Student: The target is a bacterial gamma-butyrobetaine hydroxylase-like N-terminal domain-containing protein: MDHFPTKISANRTNRILTIEWDDGHVSQYPFGLLRAACPCASCRGGHEYMRSEPDEEVFEVNLPESPATRMKKLEAVGSYAITIEWEDGHHFGIFNWHYLRKLCPCEICRPSK

The starting antibody Fv, numbered sequentially along each chain, is: VH: QITLKESGPTLVKPTQTLTLTCTVSGFDLSDFEFNWIRQPPGKALEWLGVIIAPFLYVYNAAFMSRLTITKDNSKNQVVLTMNNMDPVDTATYYCARSSNSSRDDYLDYWGQGTLVTVSS VL: DIQMTQSPSSLSASVGDRVTITCKASQDISDYLAWYQQKPGKAPKLLIYDASTRATGVPDRFSGSGYGTDFTFTISSLQPEDIATYFCQQYDNDYLTFGQGTKLEIK

In silico complex, binder last:
């Protein structure tokens, strides 16, 4: 079942993007995780291999605080996604709701192995 | 003719919730982003937050969980809700429209402002 | 957060004088800077955006310049109706910040 956000907000001090979903779930995404998981072809070296789901490896990447992980602007893409501009100028990733829901790092969405 | 007008209570007691309504006319509310800004007496302007889209908000971290900004396109209204008011929150509150450029957040039209006093 | 520092905090000048106000950003904001005029008891009014572009209907005596961290606002010939507080605002990111303001008085 597809889930839709009811509220998306960014806290630049804590470096967290928060999504409240229509099922009552709340996802909190560190900016480093969002940058590591950028779904655009240029970030992954692929061309037409757009990902419908995040690569498992993104959850193990510890991207440091840098211009590449400082969120500059958020924009809505229609009613189906957001795009993030980072302070290093990168803005090519389209984070649709399905991708974001699969990227949720919480224990419920990603149980410990 | 583009207008923004803030209305709501002018006196609030400590711990109470402030609700301010910005009523707009002369343009399509759905095409623009809206900001709330306040100015304590004799002090600098302080940005509170922006509503970018029905589901997309950015808030000043200093106001964290106290703020909610909502947008009702059918009523031409943008609403600020601010919980747990304190005397230090006494200020003139403004709503302001961001320009219609998606990357430019300068504020092309402002409301007249409304003074909110928080005292016992 | 990007801090905006204005100088001077207050200024007194005569009608016809050239007035200059500066604004310094704590980091590079390119040309994403606006200037506003706030007359006593009134709402702020946009004068300049993108550091140097006059808003519609703003008289030619108002101008702005700068790029990066250092910005200047100029009134070429001060008029009696220019009594106001002037302030800058950056919009390089979604977290908007304002200068503390410069109060302009006429001698």
């Amino acid at each position: 079942m597809d889930h839709f956000p009811t509220k998306i907000s960014a806290n630049r001090t804590n470096r967290i993007l928060t999504i409240e979903w229509d099922d009552g779930h709340v996802s909190q995404y560190p900016f480093g995780l969002l940058r590591a998981a950028c779904p655009c072809a240029s970030c992954r070296g692929g061309h037409e291999y757009m990902r419908s789901e995040p690569d498992e490896e993104v959850f193990e990447v510890n991207l440091p605080e840098s211009p590449a992980t400082r969120m500059k602007k958020l924009e809505a893409v229609g009613s189906y996604a957001i795009t993030i501009e980072w302070e290093d100028g990168h803005h090519f990733g389209i984070f649709n709701w399905h991708y974001l829901r699969k990227l949720c790092p919480c224990e419920i969405c990603r149980p410990s192995k | 003719q583009i207008t923004l007008k803030e209305s709501g209570p002018t006196l609030v007691k400590p711990t109470q919730t402030l609700t301010l309504t910005c009523t707009v006319s002369g343009f399509d509310l759905s095409d623009f982003e809206f900001n709330w800004i306040r100015q304590p007496p004799g002090k600098a302007l302080e940005w509170l937050g922006v509503i970018i889209a029905p589901f997309l908000y950015v808030y000043n971290a200093a106001f964290m969980s106290r703020l909610t900004i909502t947008k009702d396109n059918s009523k031409n209204q943008v609403v600020l809700t601010m919980n747990n008011m304190d005397p230090v929150d006494t200020a003139t509150y403004y709503c302001a429209r961001s320009s219609n450029s998606s990357r430019d957040d300068y504020l092309d039209y402002w409301g007249q402002g409304t003074l909110v006093t928080v005292s016992s | 957060d990007i801090q905006m520092t204005q100088s001077p905090s207050s200024l007194s000048a005569s009608v016809g004088d050239r007035v200059t106000i500066t604004c310094k950003a704590s980091q590079d904001i390119s040309d994403y800077l606006a200037w506003y005029q706030q007359k006593p008891g009134k709402a702020p009014k946009l004068l300049i955006y993108d550091a140097s572009t006059r808003a519609t209907g703003v008289p030619d005596r108002f101008s702005g310049s700068g790029y990066g961290t250092d910005f200047t606002f100029t009134i070429s010939s001060l008029q009696p109706e220019d009594i106001a507080t002037y302030f800058c605002q950056q919009y390089d990111n979604d977290y908007l910040t304002f200068g503390q303001g410069t109060k302009l008085e006429i001698k």

All structures and binding outcomes here are computed predictions, not measurements.

What happens in round one, with heavy-chain Phe55Tyr and Leu56Ile?

Tutor: Both sit in CDR-H2. Phe55 forms a backbone hydrogen bond with target Ile8 and rests against Ile8, Ala76 and Trp97, while Leu56 touches target Ile8, Leu74, Glu75 and Ala76. The variant ranks about the same, so the parent sequence stays. Tyr55 keeps the hydrogen bond but shifts to target Pro5 and Thr6, and Ile56 retains only Ile8. New contacts from neighboring heavy-chain residues to target Leu74 and Ser9 may offset the losses.

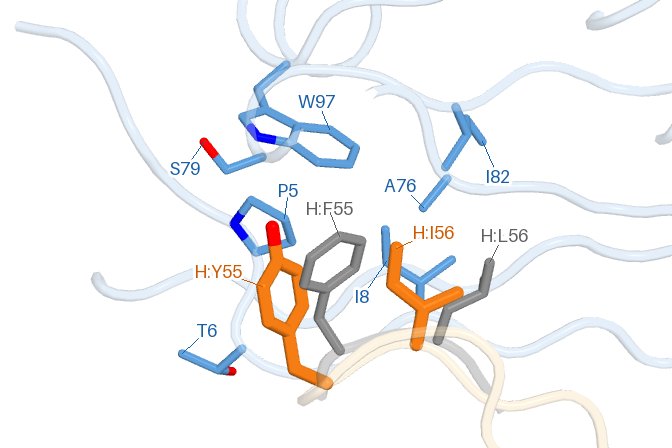
Heavy-chain Phe55Tyr and Leu56Ile, with old side chains gray, new ones orange, and target residues including Pro5, Ile8 and Trp97 blue. Here and below, any dashes link polar atoms that lie close in one sampled model; some don't hold up in repeat predictions, and the text doesn't count them.

Student: What about heavy-chain Phe55Asp with light-chain Asn93Ser?

Tutor: Phe55 covers that hydrophobic patch, and Asn93, in CDR-L3, leans on target Lys72. This pair ranks far worse, with no reliable binding arrangement. Placing a carboxylate among nonpolar residues is probably costly, though Ser93 may contribute.

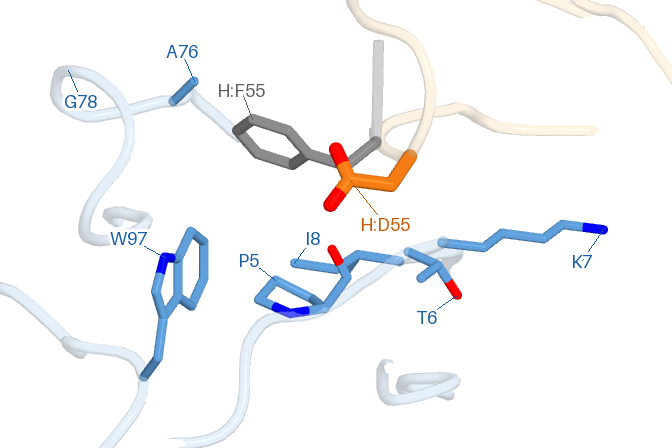
Heavy-chain Phe55Asp, overlaid on the parent's pose, near target Ile8, Ala76 and Trp97.

Student: And heavy-chain Arg103Tyr with Asp105Leu?

Tutor: These CDR-H3 residues both hold target Lys73, Arg103 through its backbone and Asp105 through a salt bridge. The result is a poorer predicted binder whose placement is uncertain. Leucine cannot form the salt bridge, which is a plausible cause.

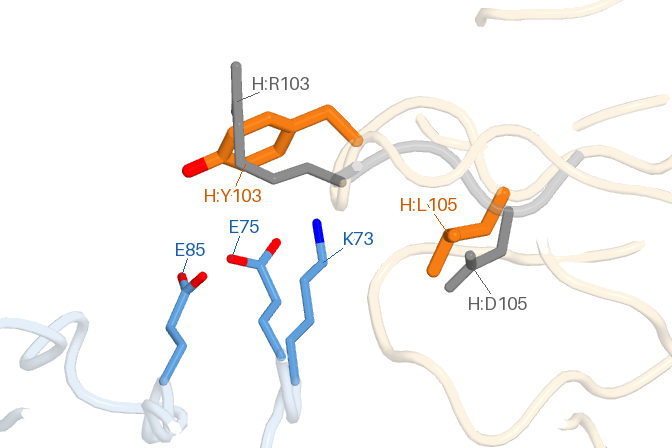
Heavy-chain Arg103Tyr and Asp105Leu beside target Lys73, Glu75 and Glu85.

Student: Round four pairs heavy-chain Phe55Ile with Arg103Glu. How does it fare?

Tutor: In the parent, Phe55 reaches target Ala76 and Trp97, and Arg103 bonds to target Lys73. The ranking is essentially unchanged, and neither edit is kept. Ile55 moves to target Pro5 and Thr6, still bonded to Ile8, and heavy-chain Ile52 gains target Leu74. Glu103 preserves the Lys73 bond, so the charge reversal is probably tolerated because that bond uses the backbone.

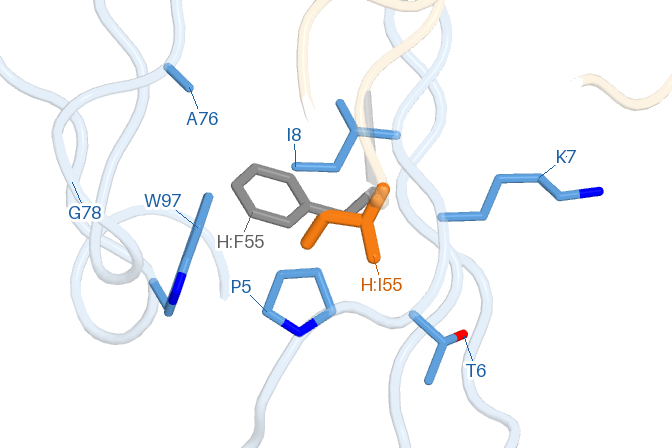
Heavy-chain Phe55Ile with target Pro5, Thr6, Ile8 and Trp97.

Student: What do light-chain Asp94Tyr and Tyr95Phe do?

Tutor: Asp94, in CDR-L3, forms a salt bridge with target Arg12, touches Lys73, and hydrogen-bonds to the backbones of Lys72 and Leu74. Light-chain Tyr95 only grazes Arg12. The variant ranks much lower, and its contacts cannot be trusted. Losing the aspartate's network seems likelier to matter than losing a peripheral hydroxyl.

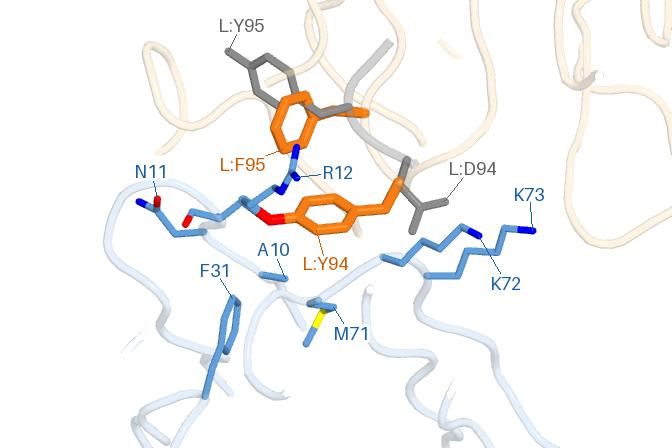
Light-chain Asp94Tyr and Tyr95Phe near target Arg12, Lys72 and Lys73.

Student: How about heavy-chain Phe55Leu with light-chain Asp92Glu?

Tutor: Phe55 lies against target Ile8, Ala76 and Trp97, and Asp92, in CDR-L3, forms a salt bridge with target Lys72. This design is predicted to bind more weakly. Both edits are chemically mild, and without a dependable pose, the contacts offer no explanation.

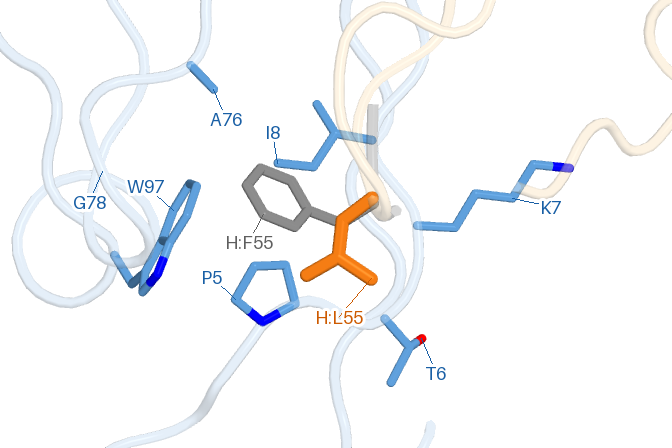
Heavy-chain Phe55Leu among target Ile8, Ala76 and Trp97.

Student: Round seven brings heavy-chain Asp104Trp and light-chain Tyr95Trp. What follows?

Tutor: The originals just brush target Lys73 and Arg12, respectively. The variant ranks far worse and finds no convincing placement. Two tryptophans may crowd the interface, or the negative charge near Lys73 may be missed.

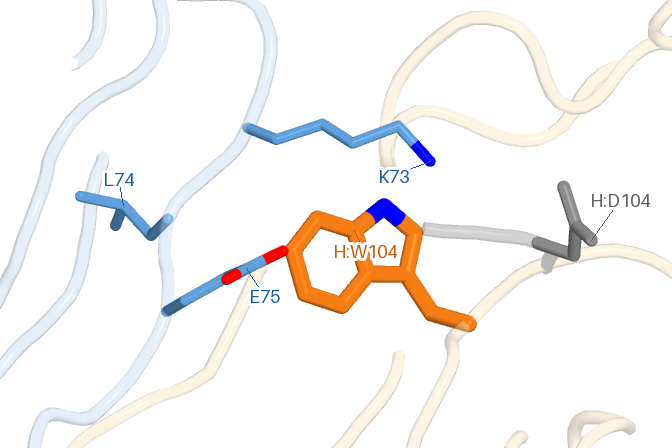
Heavy-chain Asp104Trp, superimposed on the parent's pose, beside target Lys73, Leu74 and Glu75.

Student: And heavy-chain Val58Trp with light-chain Asp94Asn?

Tutor: Val58, in CDR-H2, lightly touches target Ala10, Arg12 and Leu74, while Asp94 pairs with that same arginine. This is a much poorer predicted binder, with unresolved geometry. Asparagine removes the charge and tryptophan may be too bulky, but their effects cannot be separated.

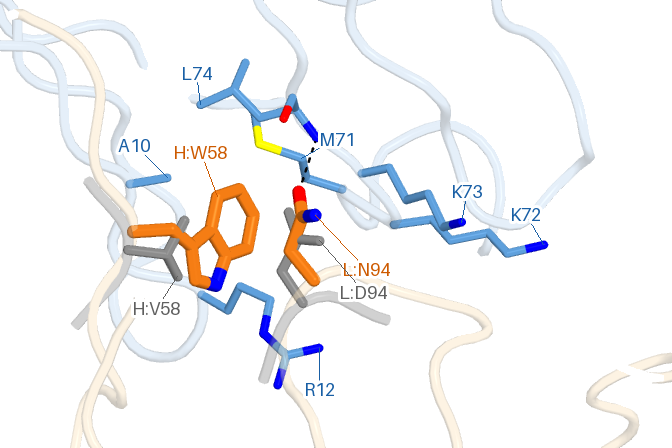
Light-chain Asp94Asn and heavy-chain Val58Trp around target Ala10, Arg12 and Leu74.

Student: What comes of heavy-chain Tyr57Lys with light-chain Asp92Arg?

Tutor: Tyr57 lies along target Lys7 and shares a backbone hydrogen bond with Ile8, while Asp92 pairs with target Lys72. The design ranks much lower. No trustworthy pose emerges, but each edit puts a positive charge where a target lysine lies close, so repulsion is a reasonable inference.

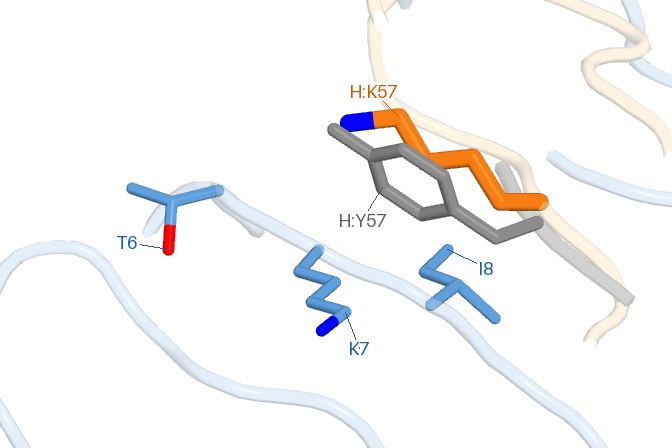
Heavy-chain Tyr57Lys next to target Thr6, Lys7 and Ile8.

Student: Round ten has light-chain Asp31Asn and Asp92Tyr. What is predicted?

Tutor: Asp31, in CDR-L1, has no consistent target contact, and Asp92 has its salt bridge to target Lys72. The variant ranks roughly level with the parent sequence, which stays. Asn31 remains unengaged, while Tyr92 rests against Lys72. Packing a ring along the lysine can apparently stand in for the charge pair.

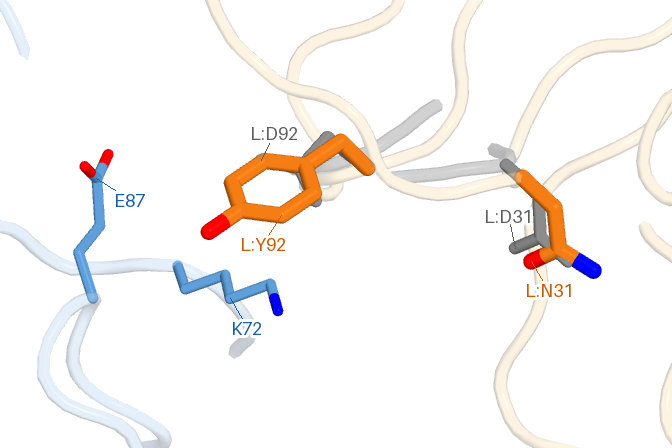
Light-chain Asp92Tyr and Asp31Asn, shown with target Lys72 and Glu87.

Student: What about heavy-chain Phe55Trp with light-chain Asp92Trp?

Tutor: Phe55 contacts target Ile8, Ala76 and Trp97, and Asp92 contacts target Lys72. The pair ranks higher and becomes the parent sequence. Trp55 keeps the old contacts, including the backbone bond, and also reaches target Ile82, while Trp92 lies against Lys72. Fuller coverage of the hydrophobic patch probably helps, although neither edit is tested alone.

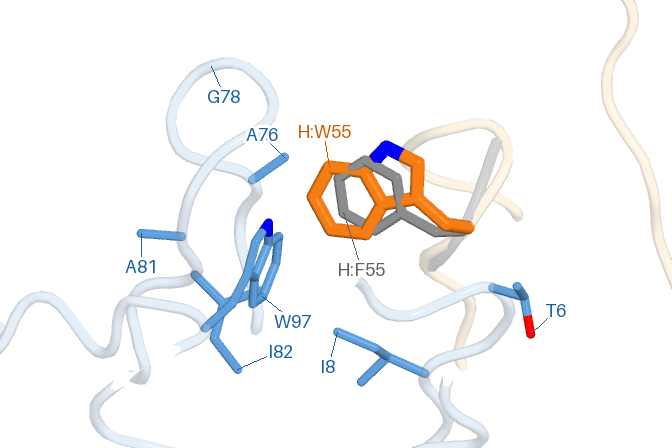
Heavy-chain Phe55Trp with target Ile8, Ala76, Ile82 and Trp97.

Student: From that parent, how do heavy-chain Asp104Ile and light-chain Asp94Glu do?

Tutor: Asp104 skims target Lys73, while Asp94 ties target Arg12 to the Lys72 to Leu74 strand. Predicted binding is far weaker. The antibody adopts a different pose, with Ile104 on target Ala10 and Glu94 on target Ser9, suggesting that the original arrangement cannot accommodate one or both edits.

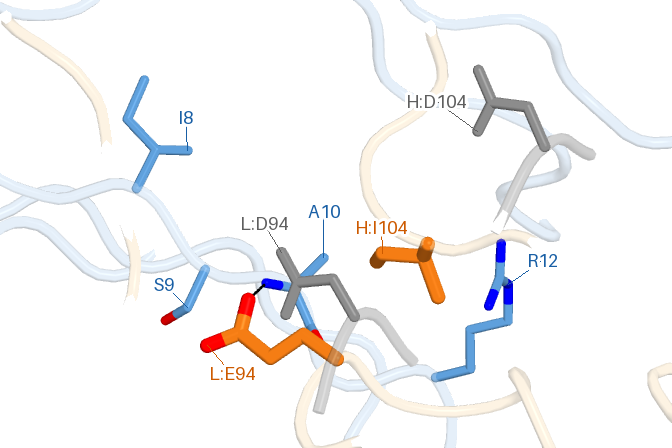
Light-chain Asp94Glu and heavy-chain Asp104Ile near target Ser9, Ala10 and Arg12, with the parent overlaid on the variant's pose.

Student: And heavy-chain Val58Asp with Asn100Arg?

Tutor: Val58 makes only glancing contact with target Ala10, Arg12 and Leu74, and Asn100, in CDR-H3, has no stable target partner. This variant is predicted to bind more tightly, and both edits carry forward. Asp58 forms a salt bridge with Arg12, and Arg100 grazes target Glu75 and Ala76. The backbones of heavy-chain Ser102 and light-chain Tyr91 also gain hydrogen bonds to target Lys73. The benefit could come from the new charge pair, better seated loops, or both.

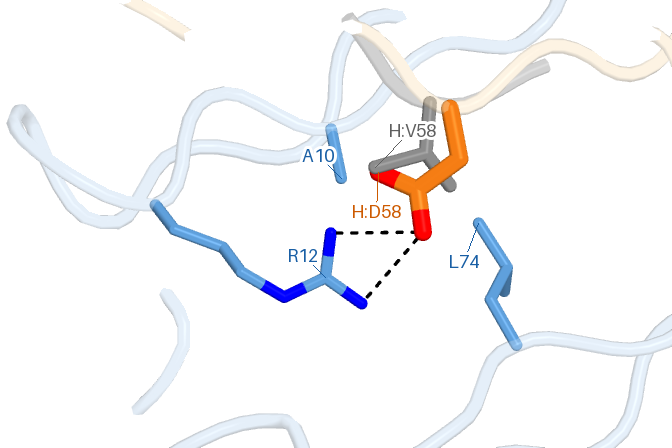
Heavy-chain Val58Asp beside target Ala10, Arg12 and Leu74.

Student: Round fourteen combines light-chain Trp92Tyr and Asp94Glu. Where does it land?

Tutor: Trp92 now touches target Lys72 and Glu87. Asp94 has salt bridges to target Arg12 and Lys73, plus its bonds to the Lys72 and Leu74 backbones. The variant ranks far worse. Tyr92 keeps both partners, Glu94 keeps both salt bridges, and heavy-chain Ile52 gains contact with Leu74, but the hydrogen bond to the Leu74 backbone disappears. Glutamate's extra carbon probably spoils that geometry, suggesting that length matters here as well as charge.

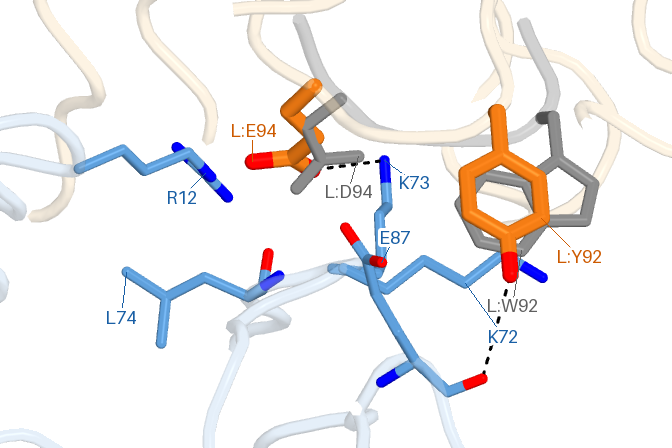
Light-chain Asp94Glu and Trp92Tyr with target Arg12, Lys72, Lys73, Leu74 and Glu87.

Student: What happens with heavy-chain Ser102Trp and light-chain Trp92Asn?

Tutor: Ser102 bonds through its backbone to target Lys73 and touches Glu75, while Trp92 covers target Lys72 and Glu87. The outcome is a much poorer predicted binder. Trp102 contacts target Glu75, Glu85 and His91 but loses the Lys73 bond, and Asn92 trades packing for a hydrogen bond to Lys72. Heavy-chain Arg103 gains a salt bridge with Glu85, yet heavy-chain Glu33 and Asp105 end up near the negative Glu75. Repulsion and lost contacts may outweigh the gains.

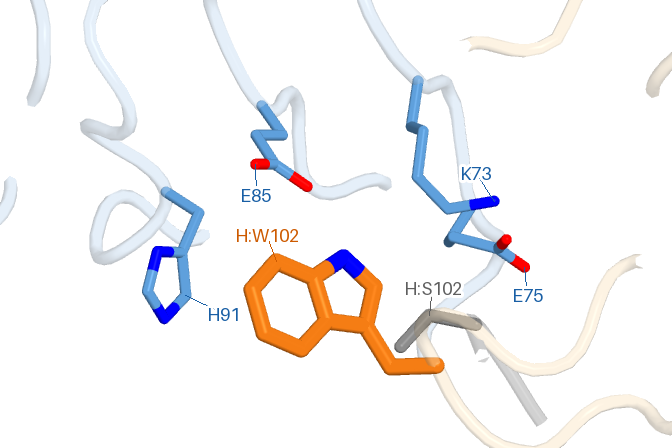
Heavy-chain Ser102Trp near target Lys73, Glu75, Glu85 and His91.

Student: And heavy-chain Tyr57Met with Asp58Met?

Tutor: Tyr57 touches target Lys7 and bonds to the Ile8 backbone, and Asp58 pairs with target Arg12. This design ranks better and becomes the parent sequence. Met57 preserves both interactions, while Met58 gives up the salt bridge and nestles against target Ala10, Arg12 and Leu74. A flexible nonpolar chain may fill that space better than aspartate does, though Met57 could share the credit.

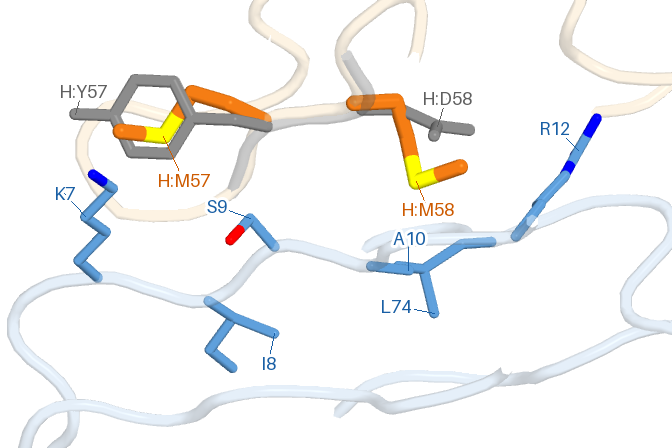
Heavy-chain Tyr57Met and Asp58Met along target Lys7, Ile8, Ala10, Arg12 and Leu74.

Student: Which design is best overall?

Tutor: The one from that round, which ranks far higher than the start and has a confidently predicted interface. Relative to the start, it carries heavy-chain Phe55Trp, Tyr57Met, Val58Met and Asn100Arg, plus light-chain Asp92Trp: VH: QITLKESGPTLVKPTQTLTLTCTVSGFDLSDFEFNWIRQPPGKALEWLGVIIAPWLMMYNAAFMSRLTITKDNSKNQVVLTMNNMDPVDTATYYCARSSRSSRDDYLDYWGQGTLVTVSS VL: DIQMTQSPSSLSASVGDRVTITCKASQDISDYLAWYQQKPGKAPKLLIYDASTRATGVPDRFSGSGYGTDFTFTISSLQPEDIATYFCQQYWNDYLTFGQGTKLEIK

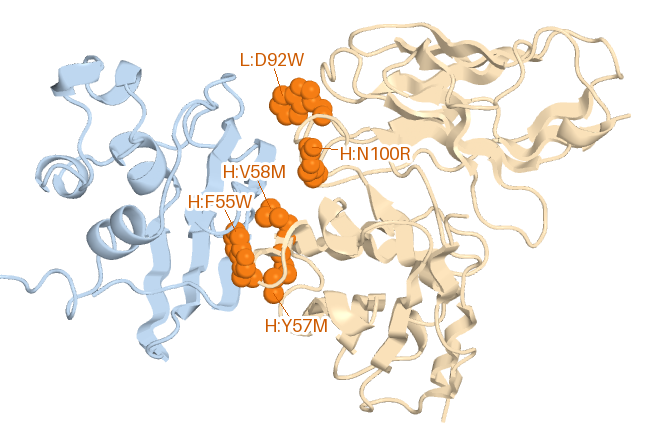
The whole final complex, with the target pale blue, the binder pale orange, and side chains that differ from the start as orange spheres.

Student: So what does this target want from a binder?

Tutor: The predictions favor a nonpolar CDR-H2 whose backbone pairs with target Ile8 through heavy-chain positions 55 and 57. In the best combination, Trp55 covers target Ile8, Ala76, Ile82 and Trp97, heavy-chain Leu56 spans the two target strands, and methionines at 57 and 58 lie against target Lys7 and Arg12.

Around target Lys73, they favor precise polar contacts: salt bridges from light-chain Asp94 and heavy-chain Asp105, and backbone bonds from heavy-chain Ser102 and light-chain Tyr91. Target Lys72 accepts an aromatic ring at light-chain 92, with light-chain Asn93 alongside.

The warnings are inferences, since every edit comes paired with another. The strongest is against replacing light-chain Asp94, even with glutamate or asparagine, because every design that does so ranks far lower. The predictions also discourage aspartate at heavy-chain 55, positive charges facing target Lys7 and Lys72, and bulky hydrophobic replacements in the CDR-H3 stretch around target Lys73.